# Side-chain edits in an antibody Fv against a cellobiose-specific IIB component

The site on this target, the cellobiose-specific IIB component of a Clostridiaceae PTS system, mixes nonpolar side chains with charged groups and exposed backbone. A binder has to cover the former without leaving the latter short of polar partners.

Target: MINIVLFCSTGLSTTLLVKKMEQAAKKKDLMIQVASYPESAMKKYIKEADVVLVGPQVRHALLEIKEVCDAHKVPLEAISTRDYGSMDGEKILSQALRLFSLHHPVEVSEDLQ

Starting Fv: VH: EVQLVQSGAEVKKPGESLKISCKGSGYDSGLRAIGWVRQMPGKGLEWMGIIYIYIGIKRYSPSFQGQVTISADKSITTAYLQWSSLKASDTAMYYCARASISYGGAYEYWGQGTLVTVSS VL: DIVMTQTPLSSPVTLGQPASISCRSSQSLLSIIGENLLSWLQQRPGQPPRLLIYKASNRASGVPDRFSGSGAGTDFTLKISRVEAEDVGVYYCMQSVTLIFTFGGGTKVEIK

Modelled complex:
Amino acid sequence: MINIVLFCSTGLSTTLLVKKMEQAAKKKDLMIQVASYPESAMKKYIKEADVVLVGPQVRHALLEIKEVCDAHKVPLEAISTRDYGSMDGEKILSQALRLFSLHHPVEVSEDLQ
Amino acid sequence: EVQLVQSGAEVKKPGESLKISCKGSGYDSGLRAIGWVRQMPGKGLEWMGIIYIYIGIKRYSPSFQGQVTISADKSITTAYLQWSSLKASDTAMYYCARASISYGGAYEYWGQGTLVTVSS
Amino acid sequence: DIVMTQTPLSSPVTLGQPASISCRSSQSLLSIIGENLLSWLQQRPGQPPRLLIYKASNRASGVPDRFSGSGAGTDFTLKISRVEAEDVGVYYCMQSVTLIFTFGGGTKVEIK
């Protein structure tokens, strides 16, 4: 599995975003799991993550989250306020996968046929 | 019903190249997440790697990184496993399998296997 | 990599009697969403592997009720309540929690 961890505020909006990202992954049959946690749980869940995304409401903790991510070699990016506000699960999933690919370099699949 | 059909058995000499195939067929025959599994004669299953055909992401087991190439052709729903230079120790059965996110990454569908024999 | 250890290596069983197979992992198989990502495969002689159990305890489609999975974290069990002749083969556990999947070493079930 590719493990995507979000640090966002708790609430219905974050729960809905996770569900939309899961739906997008299932539609494409991607081997990913998405979970959201409060930033207070970062030490436990960053070590289990392949990619970390940070919601707009927890940007004040970004430096602290980055320090823990760097210690575990986990890539980190902030979710834009626009994408979070629109609950664009496909776009945020694509952000996570792009970030994963950049920091877990794979040979680009060459479909030379 | 999803089916994975692999290319036929191969008899090769050391140093030769080889490319074996895994083609999806049947209803919802798309090859979304295809893993490759080695089984040496009389031995257990070894995970070699996985490819996500439509997004171009692939991962190798550390034991197989740089030893084989996993690839795909989306236009014919086919995944490939390839060696540039075979060794006698590559003699094994090779399976392709389709992983399912609904099943937590379990391999729901399996190819029939391709026997590769490498000998002088 | 997560190491998967199966016991016993071989399980000779009288027809109609139960069989029990253990799988232990070097790390927890509990995913970030609280699911135990362990599956059980059956490989009959001369055949490709077949999925029996996914997510530790769920039977795959077409798998008889005599197969059951249990366990959590690092300790998992596959049970066959009443072994039939068609159950002869090698059984493997597999984890899918991490980027790199790993198999157990296998358990041979045979009729004595």

All structures and binding outcomes were computed, and none was checked by experiment. Binder residues are marked HC (heavy chain) or LC (light chain), and unmarked residues are the target's. Numbering is sequential along each chain.

1. LC I33Q replaced a CDR-L1 isoleucine that lay against target Q33. Were the binder to take on this edit, the predicted result would be essentially no change in binding. The glutamine kept the contact and hydrogen-bonded to E22, Q33 and the V34 backbone, perhaps only repaying the cost of shedding water. The starting design was retained.

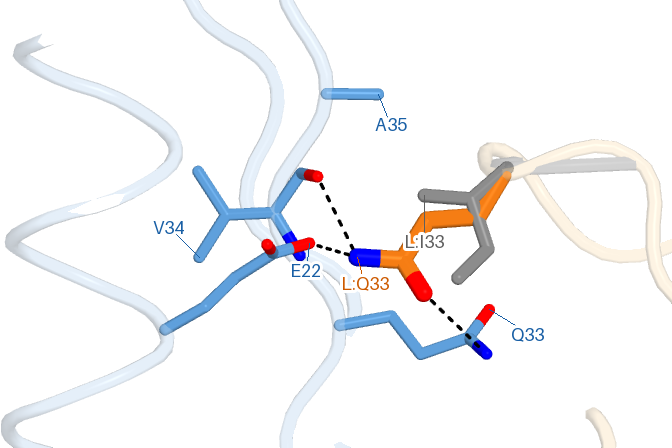
LC I33Q beside target E22, Q33 and V34, with the old side chain gray, the new one orange and target residues blue. These views use one predicted model apiece and draw its polar contacts as dashes; the text follows the consensus of the predictions, so the two can differ.

2. LC S31H/I32T altered a serine hydrogen-bonded to Q33 and an isoleucine that touched N3, Q33, V34 and A35 and made a backbone hydrogen bond to Y37. For this variant, the predicted strength of binding shrank sharply, and it was discarded. No reliable binding geometry emerged, so contacts could not explain the loss.

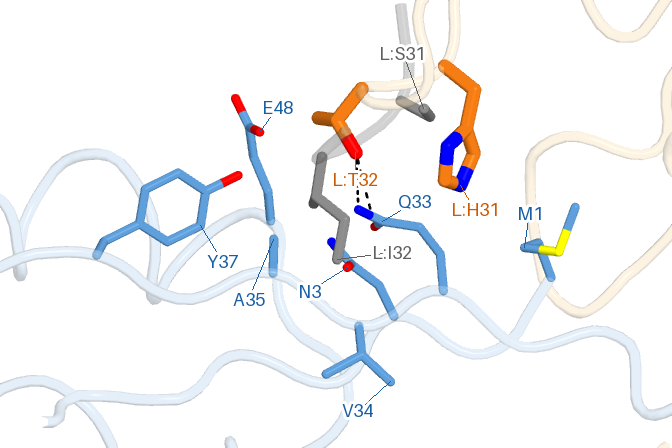
LC S31H/I32T near target N3, Q33, A35 and Y37.

3. HC R32F exchanged a CDR-H1 arginine that rested on D29. The variant was predicted to bring no gain and no loss, and was not kept. Phenylalanine also rested on D29, suggesting that this contact did not depend on a positive charge.

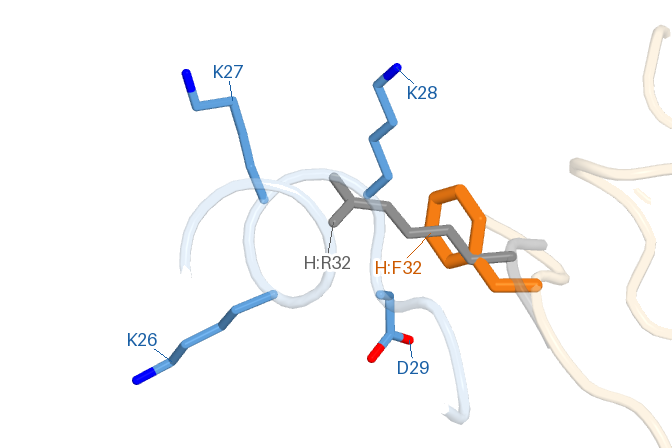
HC R32F near target K28 and D29.

4. HC K58D/I101F changed a CDR-H2 lysine touching E107 and a CDR-H3 isoleucine touching A25, K26, D29, L30 and M31. Set against the best design so far, the modelled affinity came out about even, and the pair was left behind. The aspartate made no lasting contact, while phenylalanine kept all its neighbors but A25. Both edits may have been tolerated, or their effects may have cancelled.

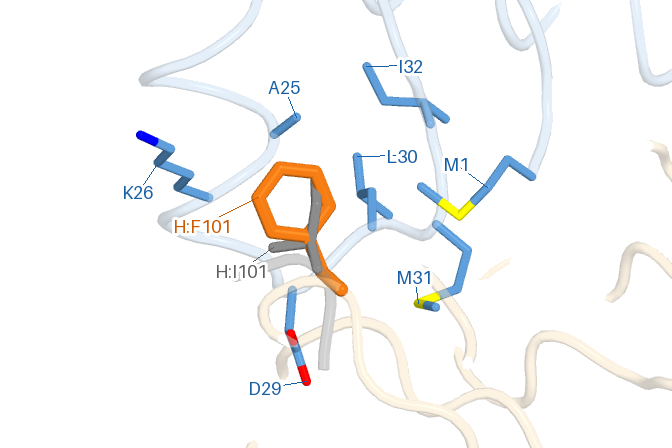
HC I101F near target K26, D29, L30 and M31.

5. LC I32T/S96F paired the threonine edit, facing the strands around N3 and A35, with replacement of a CDR-L3 serine bonded backbone to backbone with M1. Adding these edits was expected to make binding far weaker, and they were dropped. The complex could not be modelled with confidence. Sharing LC I32T with step 2 pointed to lost nonpolar packing, although the bulky phenylalanine could have contributed.

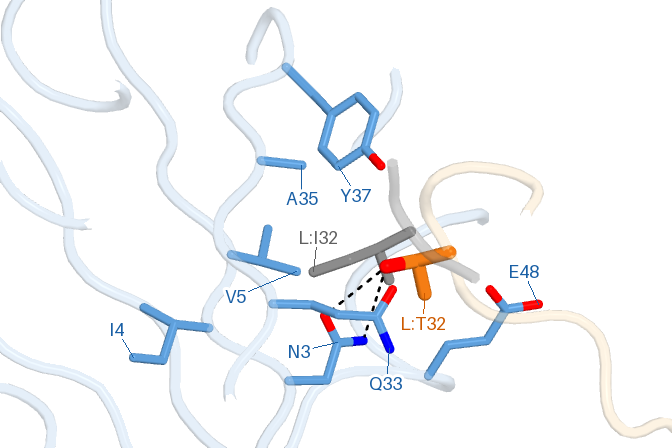
LC I32T near target N3, Q33, A35 and Y37.

6. HC G105Q/LC I32V enlarged a CDR-H3 glycine that grazed M1 and M31 and shortened the same strand-facing isoleucine. Versus the best design so far, the variant was predicted to bind far worse, and it was rejected. Its placement on the target was uncertain. Valine may have been too short, or glutamine too large for the space.

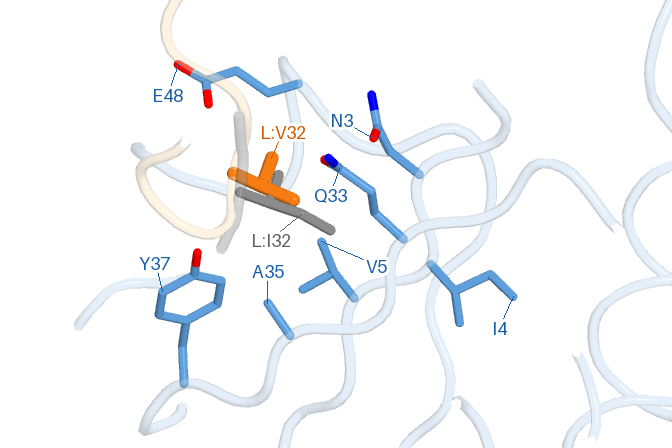
LC I32V near target N3, V5, Q33 and A35.

7. HC A99S added a hydroxyl to a CDR-H3 alanine in contact with M31. Were the binder to adopt it, computed binding would stay about the same, so alanine remained. Serine still met M31, probably because it is nearly as small.

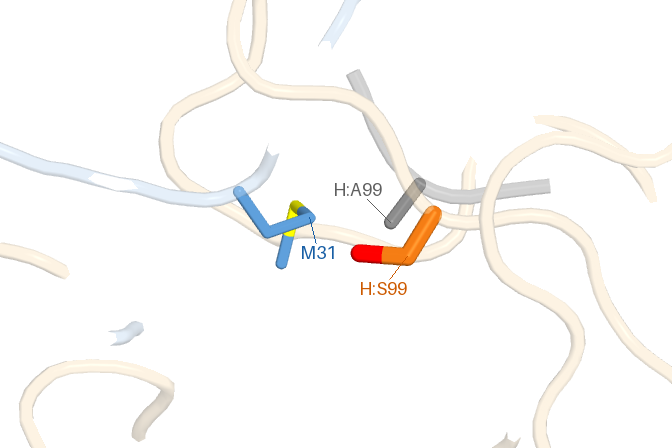
HC A99S beside target M31.

8. HC R32Y/LC F101S replaced the arginine on D29 and a CDR-L3 phenylalanine that only brushed M1. The predicted strength of binding shrank, and the pair was discarded. Tyrosine touched K28 and D29, but serine had no stable contact, and M1 lost its packing with LC L37 and its backbone bond to LC T98. Because an aromatic ring at HC 32 was tolerated in step 3, LC F101S was the likelier cause, possibly by removing support for the loop.

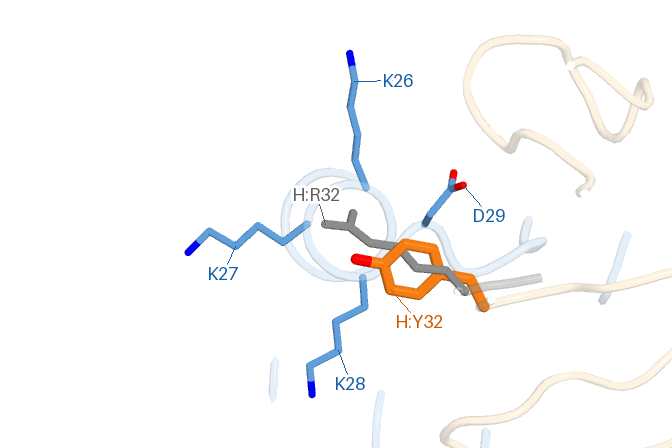
HC R32Y near target K28 and D29.

9. LC I32L swapped the isoleucine lying across N3, Q33, V34 and A35 for its isomer. The prediction was neither gain nor loss, and isoleucine stayed. Leucine also packed against V5 and Y37, while CDR-L3 lost contacts with N3 and D50. Together with steps 2, 5 and 6, this suggested that nonpolar bulk mattered more here than the position of the branch.

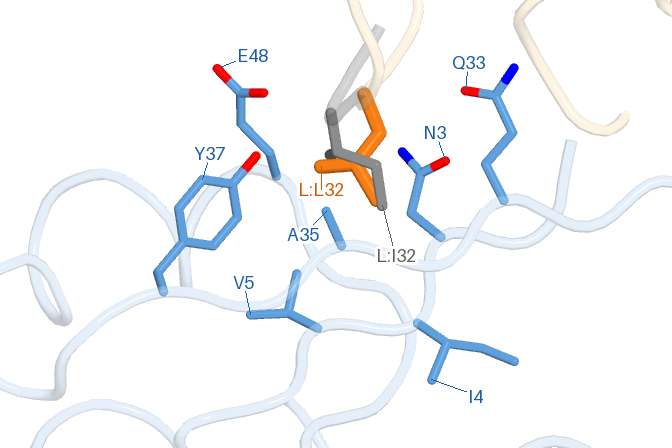
LC I32L near target N3, V5, A35 and Y37.

10. HC G104N gave a side chain to a CDR-H3 glycine at the fringe of M1. Its computed affinity came out roughly level with the best design so far, and it was not adopted. Asparagine only skimmed M1 and Q33, apparently too lightly to matter.

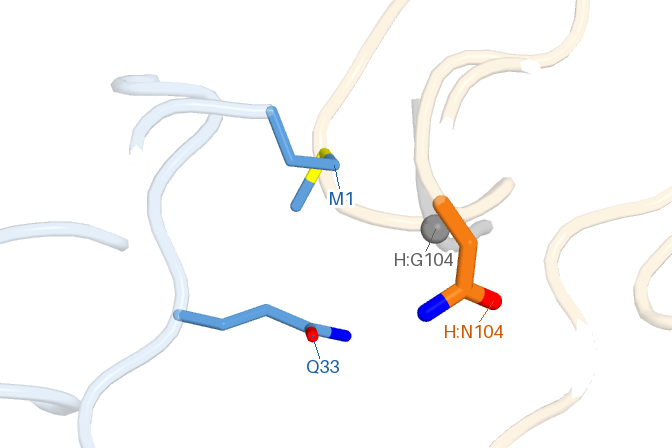
HC G104N near target M1 and Q33.

11. LC L99P replaced a CDR-L3 leucine nestled against I2, D50 and F100. Adding it was expected to make binding little different, and leucine was retained. Proline lost I2 but held D50 and F100, so a compact nonpolar residue seemed sufficient.

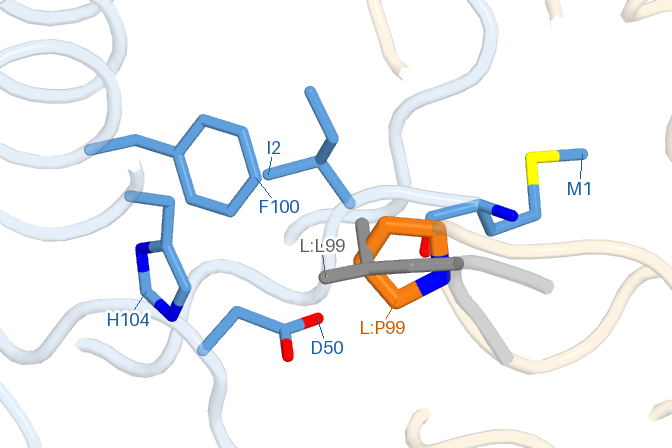
LC L99P near target I2, D50 and F100.

12. LC T98R changed a CDR-L3 threonine whose backbone hydrogen-bonded to that of M1. Versus the best design so far, it was predicted to bind better, and it was carried forward. Arginine preserved that bond, packed against E48 and hydrogen-bonded to the E48 backbone, while HC Y54 gained contact with K28. A long, positive side chain plausibly suited this acidic patch.

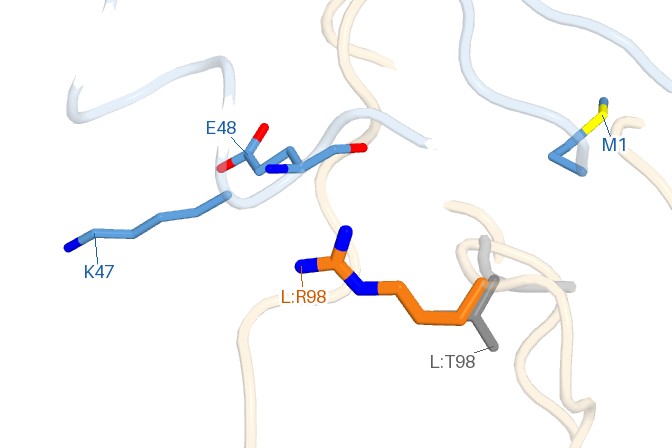
LC T98R near target M1, K47 and E48.

13. HC I101L, made on the LC T98R design, replaced an isoleucine that there touched D29, L30 and M31. With this edit taken on, the predicted result was improved binding, and it was kept. Leucine held those contacts, reached M1 and restored a backbone hydrogen bond to D29 seen in the starting design. Its shape may have fitted this loop better than isoleucine or the phenylalanine of step 4.

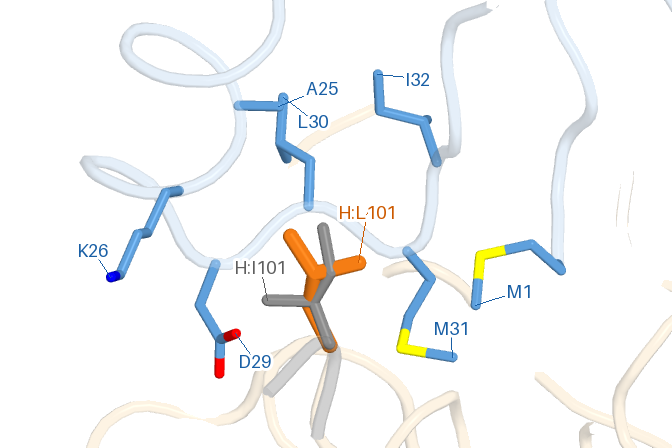
HC I101L near target M1, D29, L30 and M31.

14. HC S100T added a methyl group to a CDR-H3 serine in marginal contact with D29 and M31. The modelled strength of binding persisted, and serine stayed. Threonine only grazed M31, consistent with a peripheral position.

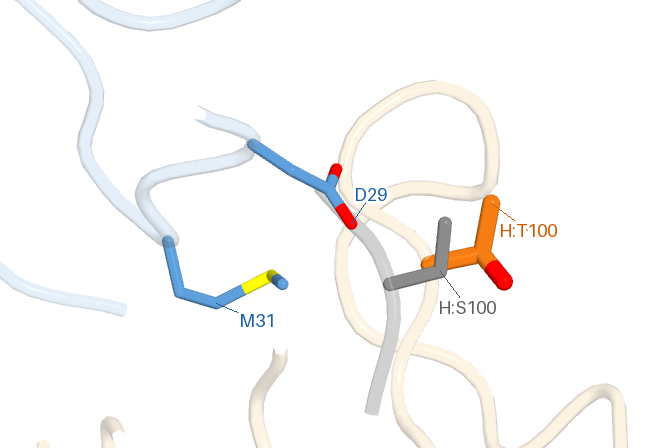
HC S100T near target D29 and M31.

15. HC Y52M/K58N altered two CDR-H2 residues, a tyrosine on M31 and a lysine that touched E107 and hydrogen-bonded to its backbone. The variant was a keeper, predicted to bind better than the best design so far. Methionine contacted I2, L30 and M31, whereas asparagine had no steady partner. Nearby, HC A33, HC Y54 and HC I57 gained contact with M31, K28 and L97, respectively. A flexible methionine may have fitted the nonpolar patch more closely, but neither edit was tested alone.

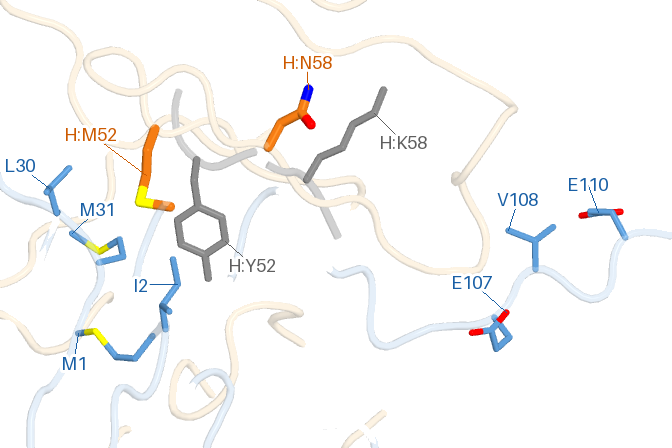
HC Y52M/K58N near target I2, L30, M31 and E107.

The best design overall combined HC Y52M/K58N/I101L with LC T98R. It had a confidently modelled interface and was predicted to bind far better than the start.

Final Fv: VH: EVQLVQSGAEVKKPGESLKISCKGSGYDSGLRAIGWVRQMPGKGLEWMGIIMIYIGINRYSPSFQGQVTISADKSITTAYLQWSSLKASDTAMYYCARASLSYGGAYEYWGQGTLVTVSS VL: DIVMTQTPLSSPVTLGQPASISCRSSQSLLSIIGENLLSWLQQRPGQPPRLLIYKASNRASGVPDRFSGSGAGTDFTLKISRVEAEDVGVYYCMQSVRLIFTFGGGTKVEIK

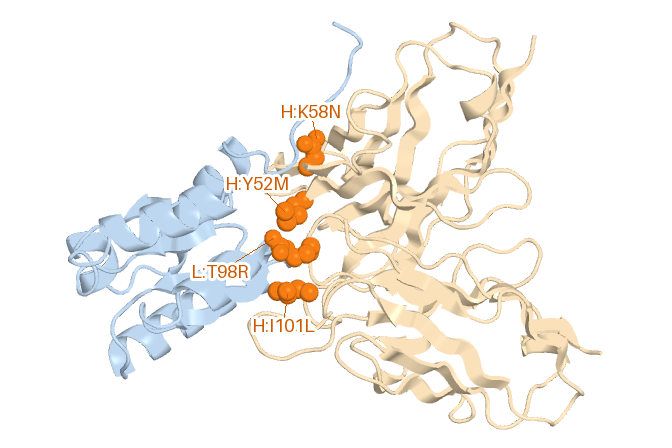
The final complex, with the target pale blue, the binder pale orange and side chains that differ from the start as orange spheres.

Against this target, the predictions favored nonpolar, nonaromatic side chains over M1, I2, L30 and M31: leucine at HC 101 and methionine at HC 52, the latter tested only with HC K58N. They also favored arginine at LC 98, which formed a salt bridge with D50 in the final model. The rest of the interface drew on isoleucine or leucine at LC 32, hydrogen bonds from LC S31 and LC E35 to Q33, and backbone pairing between CDR-L3 and M1. Added polar groups at LC 33, HC 99 and HC 104 brought no predicted benefit. The combinations to avoid were those that shortened LC 32 or removed the ring of LC F101, although each of those changes came with a second edit.